Designing a nanobody against the addiction module toxin RelE

A surface made of an exposed strand beside helices poses two chemical problems at once. The strand offers backbone groups that need precisely placed hydrogen bonds, while the helices offer hydrophobic side chains bordered by charges and amides. The nanobody in this run faced such a site on the addiction module toxin RelE from Bacteroidota.

Target sequence: MSFNINYTPFFEKEFKKLYKKHRSLKDDLNKLINQLAENPQAGESIGNDCYKIRMSISSKGKGKSGGARIITHVKFVNEKVFLVSIYDKSDISTIAEEQILIRLQNIK

Starting nanobody: EVQLVESGGGVVQPGGSLRLSCAASGFTSSIRTMYWYRQAAGIERELIASISLFGITLYVDSVKGRFTISRDNSENTMYLQMNSLRAEDTGLYYCAKSSDPDGSSLNLRNKGNLVWGQGTLVTVSS

Computed backbone of the complex, before any changes:
């Protein structure tokens, strides 16, 4: 039994922007989706049933710092994990809590 | 309010190719993730591929590398290119979208909240 992995419009827009820069990103995300389906609480808890998980960007060279970060939100009762945000750590250090809370308003 | 119509099914020999289309009409601005399911005789409908609004895709292992899902948002049409077809690919192929408000799941584990097309039959026989 595995969790459904859902994405938000915010995540989709950010993913599309990053994919233009990083050709491996679809494959990288597919690997993470399989992991999240079996381990919905993967990553560091950041409150509000949200987690921050690291994802390597395979098309970046070895030794590149950061890779991508994905913010998730888990609804255990519905067995769903929502992908709330994705960003490259080299572009921004983190996403503000206020922005996360705004995005959560669209999750039922 | 959204209608989905599949086309492109037919009879093909093993190793052959087919291209399925799914045309959407009605309230198409509500469509986010679209799905291809298939149903073989005696088996429940199974998800085989999904594609998000911005082109994030997921495939089940049995079709990965042989099938390619794509979509044209300006035409409200989704496609499934099926190559290297095998006898076990025989079945009814359904286009679907979620009726859930969050309509965005890539790895949908249940079918209860989907809007379905009528299906198109694919037969792979020698």
């Amino acid at each position: 039994m595995s969790f459904n992995i859902n994405y938000t419009p915010f995540f989709e827009k950010e993913f599309k922007k990053l994919y233009k820069k990083h050709r491996s990103l679809k494959d990288d995300l597919n690997k993470l989706i399989n992991q999240l389906a079996e381990n919905p609480q993967a990553g560091e808890s950041i409150g509000n049933d949200c987690y921050k998980i690291r994802m390597s960007i395979s098309s970046k060279g070895k030794g590149k710092s950061g890779g991508a970060r994905i913010i998730t939100h888990v609804k255990f009762v519905n067995e769903k994990v929502f992908l709330v945000s994705i960003y490259d750590k080299s572009d921004i250090s983190t996403i503000a809590e206020e922005q996360i809370l705004i995005r959560l308003q669209n999750i039922k | 309010e959204v209608q989905l119509v599949e086309s492109g099914g037919g009879v093909v020999q093993p190793g052959g190719s087919l291209r399925l289309s799914c045309a959407a009409s009605g309230f198409t601005s509500s469509i986010r993730t679209m799905y291809w399911y298939r149903q073989a005789a005696g088996i429940e409908r199974e998800l085989i591929a999904s594609i998000s609004l911005f082109g994030i895709t997921l495939y089940v292992d049995s079709v990965k590398g042989r099938f390619t899902i794509s979509r044209d948002n300006s035409e409200n049409t989704m496609y499934l290119q099926m190559n290297s077809l095998r006898a076990e690919d025989t079945g009814l192929y359904y286009c679907a979208k979620s009726s859930d408000p969050d309509g965005s799941s890539l790895n949908l584990r249940n079918k209860g909240n989907l809007v379905w097309g009528q299906g198109t039959l694919v037969t792979v026989s020698s």

Residues are numbered sequentially along each chain, without an antibody scheme. All structures were predicted, and every outcome reflects a computed assessment of the interface rather than a measurement.

In the starting model, the nanobody's CDR3 ran along the target strand from F3 to Y7, CDR2 lay against the helices, and CDR1 reached target Y7.

The first mutant was T33→Y/F54→L/D102→E. Binder T33 had hydrogen-bonded to target Y7, F54 had rested on target E12 and K16, and D102 had only grazed the target. The mutant scored below the starting design and could not be placed reliably. A tyrosine may have crowded target Y7, but the edits were not separated.

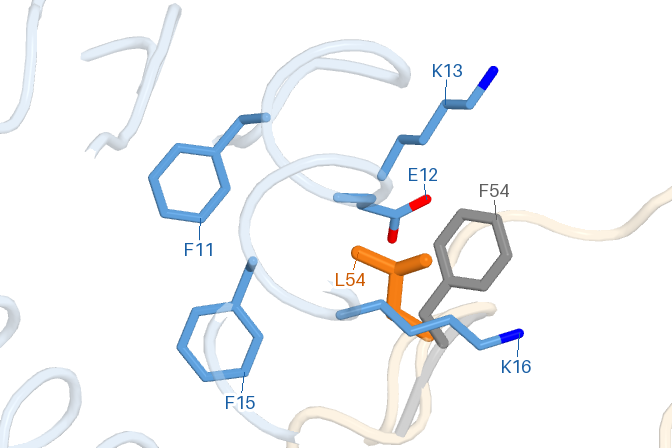
F54→L near target E12, F15 and K16, with the old side chain gray, the new one orange and target residues blue. Here and below, any dashes link polar atoms that lie close in one sampled model; the description keeps to bonds found in a majority of the models.

L106→Q/R109→Y changed CDR3. L106 had paired its backbone with target I5 and leaned on target Y7 and I33, while R109 had contacted target S2 and N4 and formed a salt bridge with E79. The modelled interaction got far weaker, leaving no dependable pose. A polar amide among hydrophobic neighbours and the loss of a charge pair were both plausible costs.

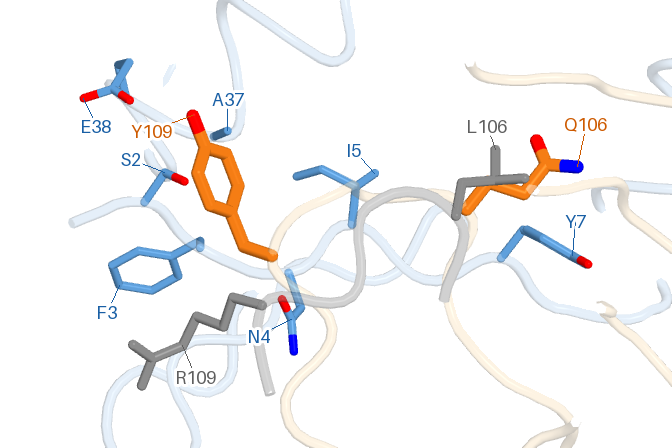
L106→Q and R109→Y with target S2, N4, I5 and Y7.

T33→E/S104→L replaced two hydroxyl-bearing residues, both hydrogen-bonded to target Y7, with S104 reaching its backbone. This mutant scored far below the starting design. Its position was uncertain, but a charge and a bulky leucine may have fitted poorly around that tyrosine.

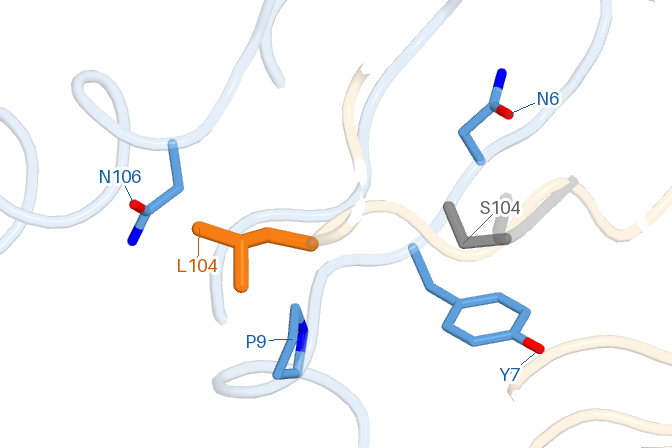
S104→L beside target N6, Y7 and P9.

S105→V/R109→F removed a hydroxyl that had bonded to the backbone of target I5, along with the arginine paired with target E79. It was expected to be a far weaker binder. No clear pose emerged, possibly because neither new side chain could replace those polar contacts.

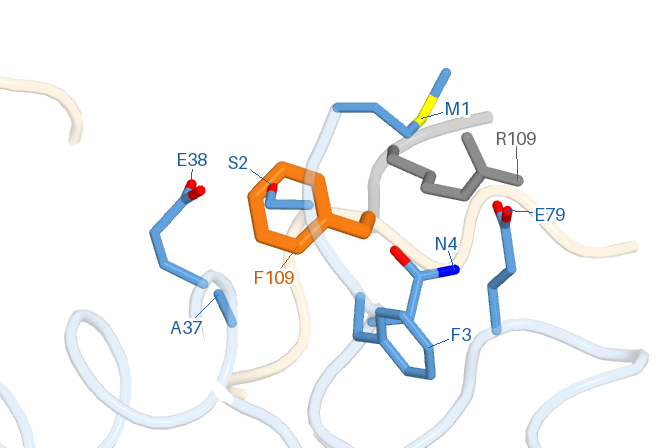
R109→F near target S2, N4 and E79.

R32→Y/L58→Y/D102→S altered three residues in light contact: R32 near target Y7 and P9, L58 near target N30 and I33, and D102 near target N6, K80 and F82. It scored below the starting design and had no reliable placement. Such faint original contacts did not explain the loss.

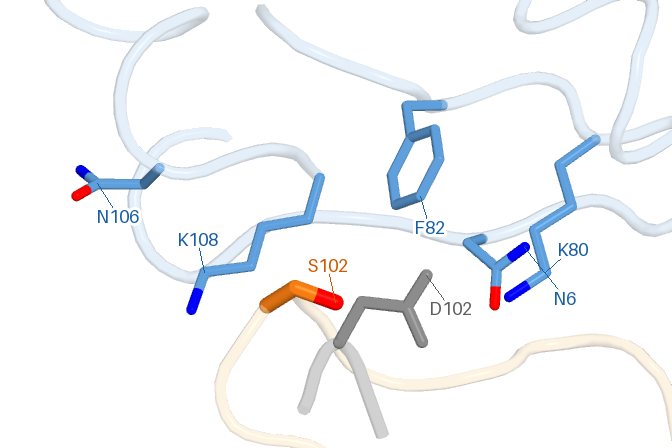
D102→S near target N6, K80 and F82.

In I56→L/L108→P/R109→K, the old isoleucine had rested on target F15 and L29, the leucine had brushed target N4, and the arginine had paired with target E79. The modelled interaction got stronger, and this became the best design so far. L56 now reached target I33 as well, K109 kept the salt bridge, and S104 gained a backbone pairing with target Y7, although a few other polar contacts disappeared. Better hydrophobic fit or a loop stiffened by proline could have contributed.

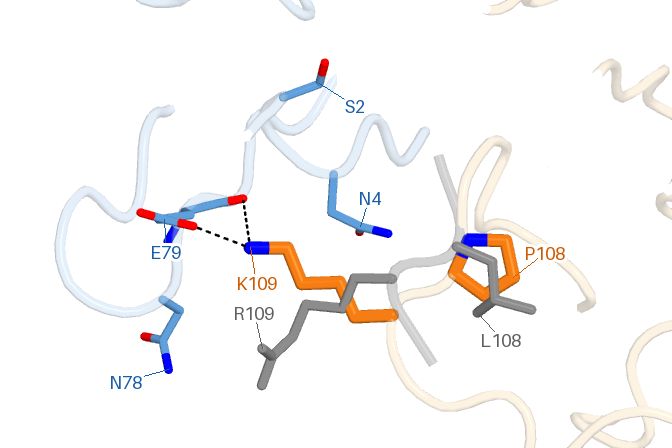
L108→P and R109→K with target S2, N4 and E79.

T33→V/S104→I/S105→T was built on that design, where T33 grazed target Y7, S104 paired with its backbone, and S105 bonded to target N4. It scored below the best design so far. I104 lay against Y7 without the backbone pairing, T105 bonded to the backbone of target I5, and V33 made no lasting contact. Binder L56 also left target F15, suggesting that the branched side chains had shifted the fit.

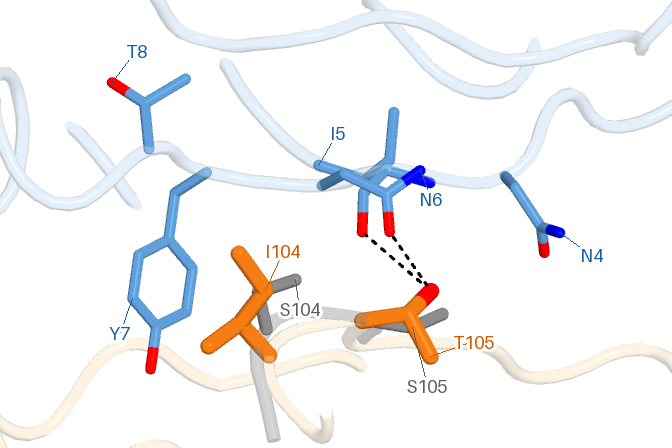
S104→I and S105→T along target N4 to T8.

R32→N/S104→E replaced an arginine that by then formed a salt bridge with target E12, and the serine paired with target Y7. It was expected to be a weaker binder. E104 kept the backbone pairing and added a hydrogen bond to Y7, but N32 found no stable partner. The lost salt bridge, or the cost of partly burying a carboxylate, may have outweighed the new bond.

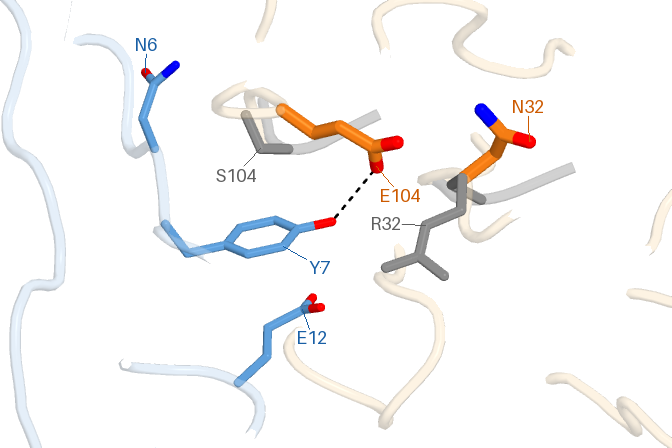
R32→N and S104→E with target N6, Y7 and E12.

N107→W changed an asparagine that hydrogen-bonded to target N4 and to the backbone of F3 and I5. The mutant scored far below the best design so far, with no trustworthy pose. A compact amide can both donate and accept hydrogen bonds along a strand, a role the large indole probably could not fill.

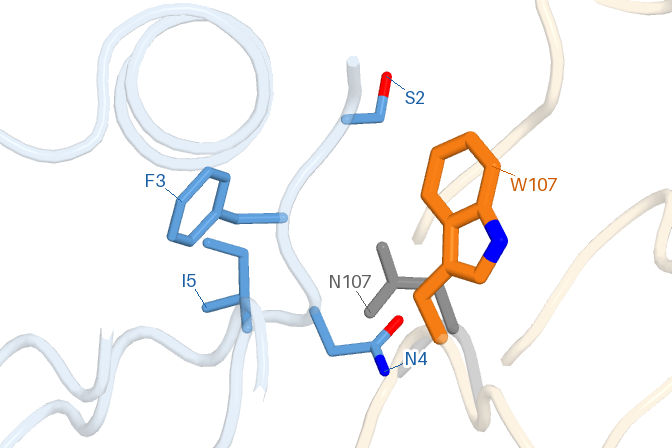
N107→W beside target F3, N4 and I5.

L56→V/G103→V/P108→Y involved the leucine on target F15, L29 and I33, a glycine whose backbone bonded to target Y7, and the proline near target N4. The modelled interaction got far weaker, and the binder's placement became uncertain. Valine may have been too short at position 56, or replacing glycine and proline may have reshaped CDR3.

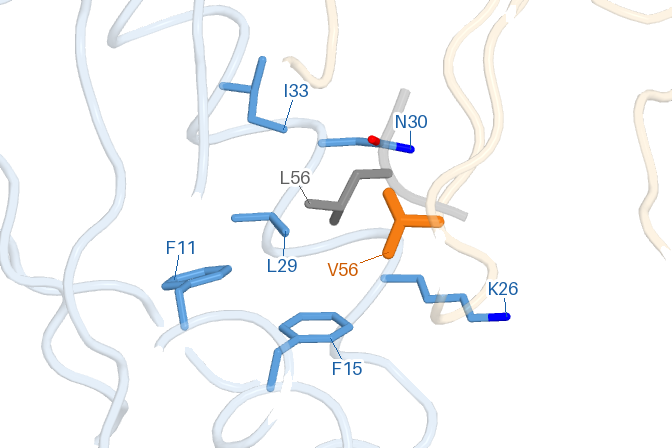
L56→V among target F11, F15, L29 and I33.

N107→I exchanged the asparagine bonded to target F3, N4 and I5 for a residue of similar size. It was expected to be a far weaker binder and gave no settled pose. Together with the tryptophan result, this pointed to the amide's hydrogen bonds, since bulk alone was unlikely to explain both.

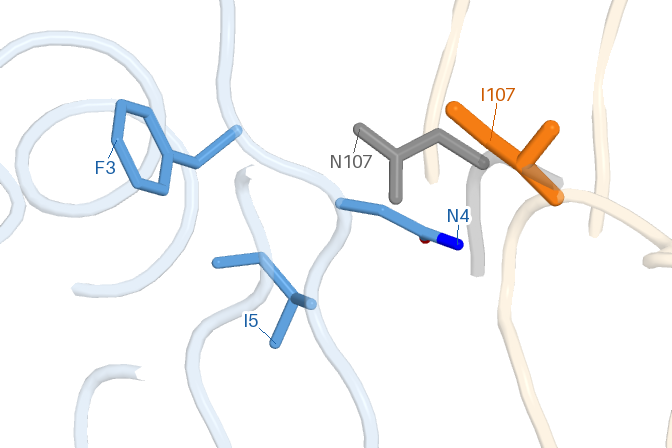
N107→I beside target F3, N4 and I5.

L106→A shortened a residue that touched target I5 and I33 and paired with the I5 backbone. It scored above the best design so far and was carried forward. A106 kept the pairing and sat against target I5 and Y7. A methyl group may have let the strands settle together more easily, whereas the glutamine tried earlier was both long and polar.

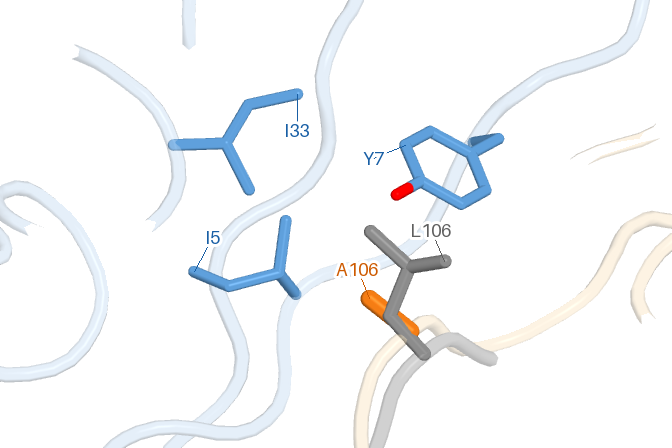
L106→A with target I5, Y7 and I33.

F54→G/L58→Y removed a ring lying on target E12, F15 and K16 and enlarged a residue that just reached target I33 and N34. The modelled interaction got stronger, and both edits were kept. Y58 spread over target N30, I33 and N34, hydrogen-bonding to N34. Binder S52 and the G54 backbone bonded to target E12, and the G55 backbone to target K26, while R32 lost its salt bridge. Glycine may have let CDR2 approach more closely, though its share could not be separated from the tyrosine's.

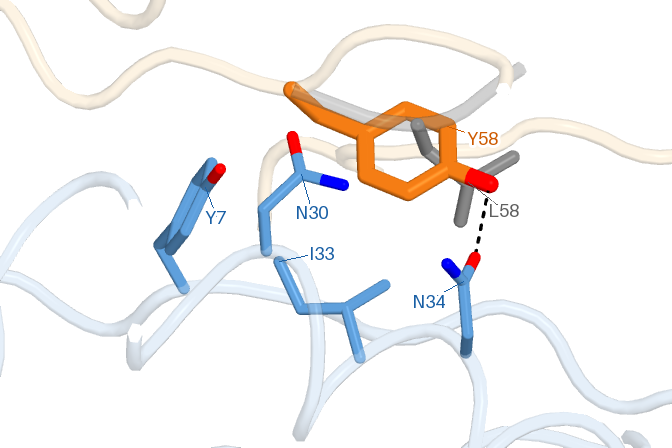
L58→Y with target N30, I33 and N34.

T33→I changed a binder residue in marginal contact with target Y7. It scored far below the best design so far and could not be positioned with confidence. That light contact did not account for so large an effect.

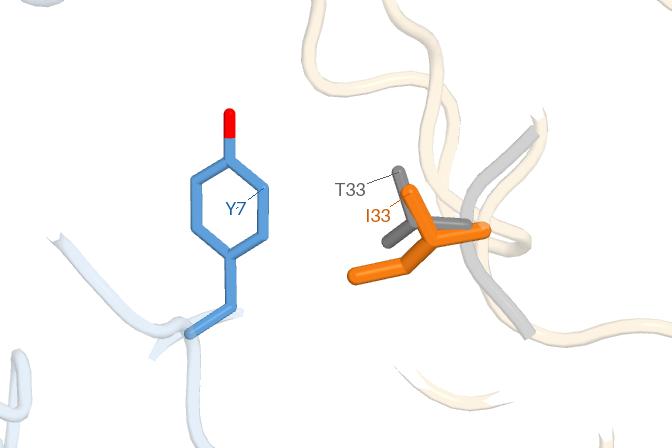
Binder T33→I beside target Y7.

In L53→F/Y59→T/K109→G, L53 had skimmed target E12, the Y59 backbone had bonded to target N30, and K109 had contacted target S2 and N4. The mutant was expected to be a weaker binder. F53 found no consistent partner, T59 only brushed N30, and G109 retained just a backbone bond to N4. Thinner contact on both helix and strand was a likely cause.

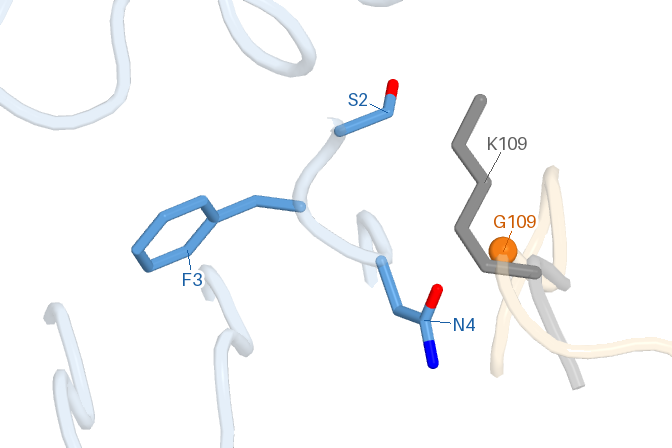
K109→G near target S2, F3 and N4.

T33→I/S104→T altered two neighbours of target Y7, one grazing it and the other paired with its backbone. It scored above the best design so far, and both edits were kept. Binder I33 rested against Y7, while T104 preserved the pairing, added a hydrogen bond to the Y7 backbone and pressed against that residue. Since T33→I alone had scored far lower in the same background, S104→T made the difference, perhaps by steadying the fit around the tyrosine. Whether the isoleucine itself helped remained untested.

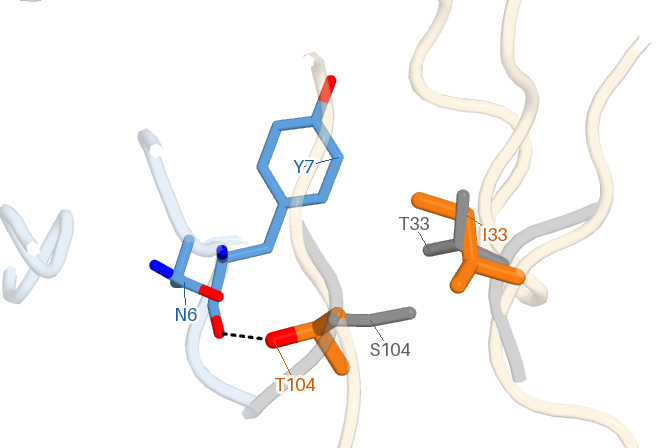
Binder T33→I and S104→T with target N6 and Y7.

That mutant was the best overall, carrying T33→I/F54→G/I56→L/L58→Y/S104→T/L106→A/L108→P/R109→K. It scored far above the starting design, and its interface was predicted with confidence.

Final nanobody: EVQLVESGGGVVQPGGSLRLSCAASGFTSSIRIMYWYRQAAGIERELIASISLGGLTYYVDSVKGRFTISRDNSENTMYLQMNSLRAEDTGLYYCAKSSDPDGTSANPKNKGNLVWGQGTLVTVSS

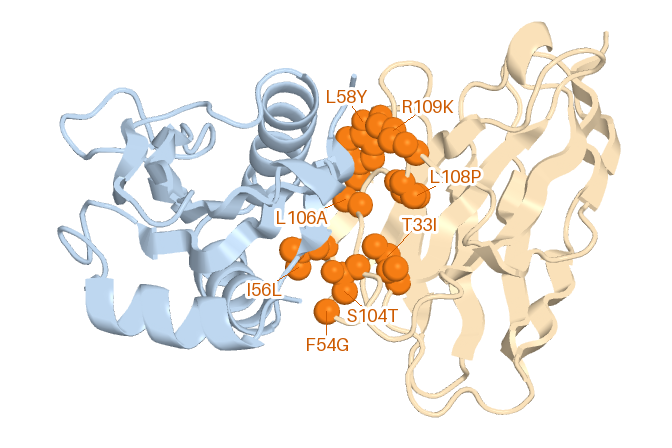
The final complex, with the target pale blue, the binder pale orange and side chains that differ from the start as orange spheres.

The predictions favored a CDR3 that follows the target strand from F3 to Y7 with compact side chains: threonine at binder position 104, serine at 105, alanine at 106 and, most clearly, asparagine at 107. Against the helices, they favored leucine at 56 on target F11, F15 and L29, tyrosine at 58 beside target N30, I33 and N34, and glycines at 54 and 55 offering backbone bonds to target E12 and K26. Proline at 108 and lysine at 109 accompanied an improvement, though like most of these choices they were never tested alone.

The predictions argued against hydrophobic replacements for binder N107 and against isoleucine at binder position 33 without threonine at 104. Less directly, they disfavored larger side chains than threonine at 104, glutamine at 106 and loss of the positive charge at 109.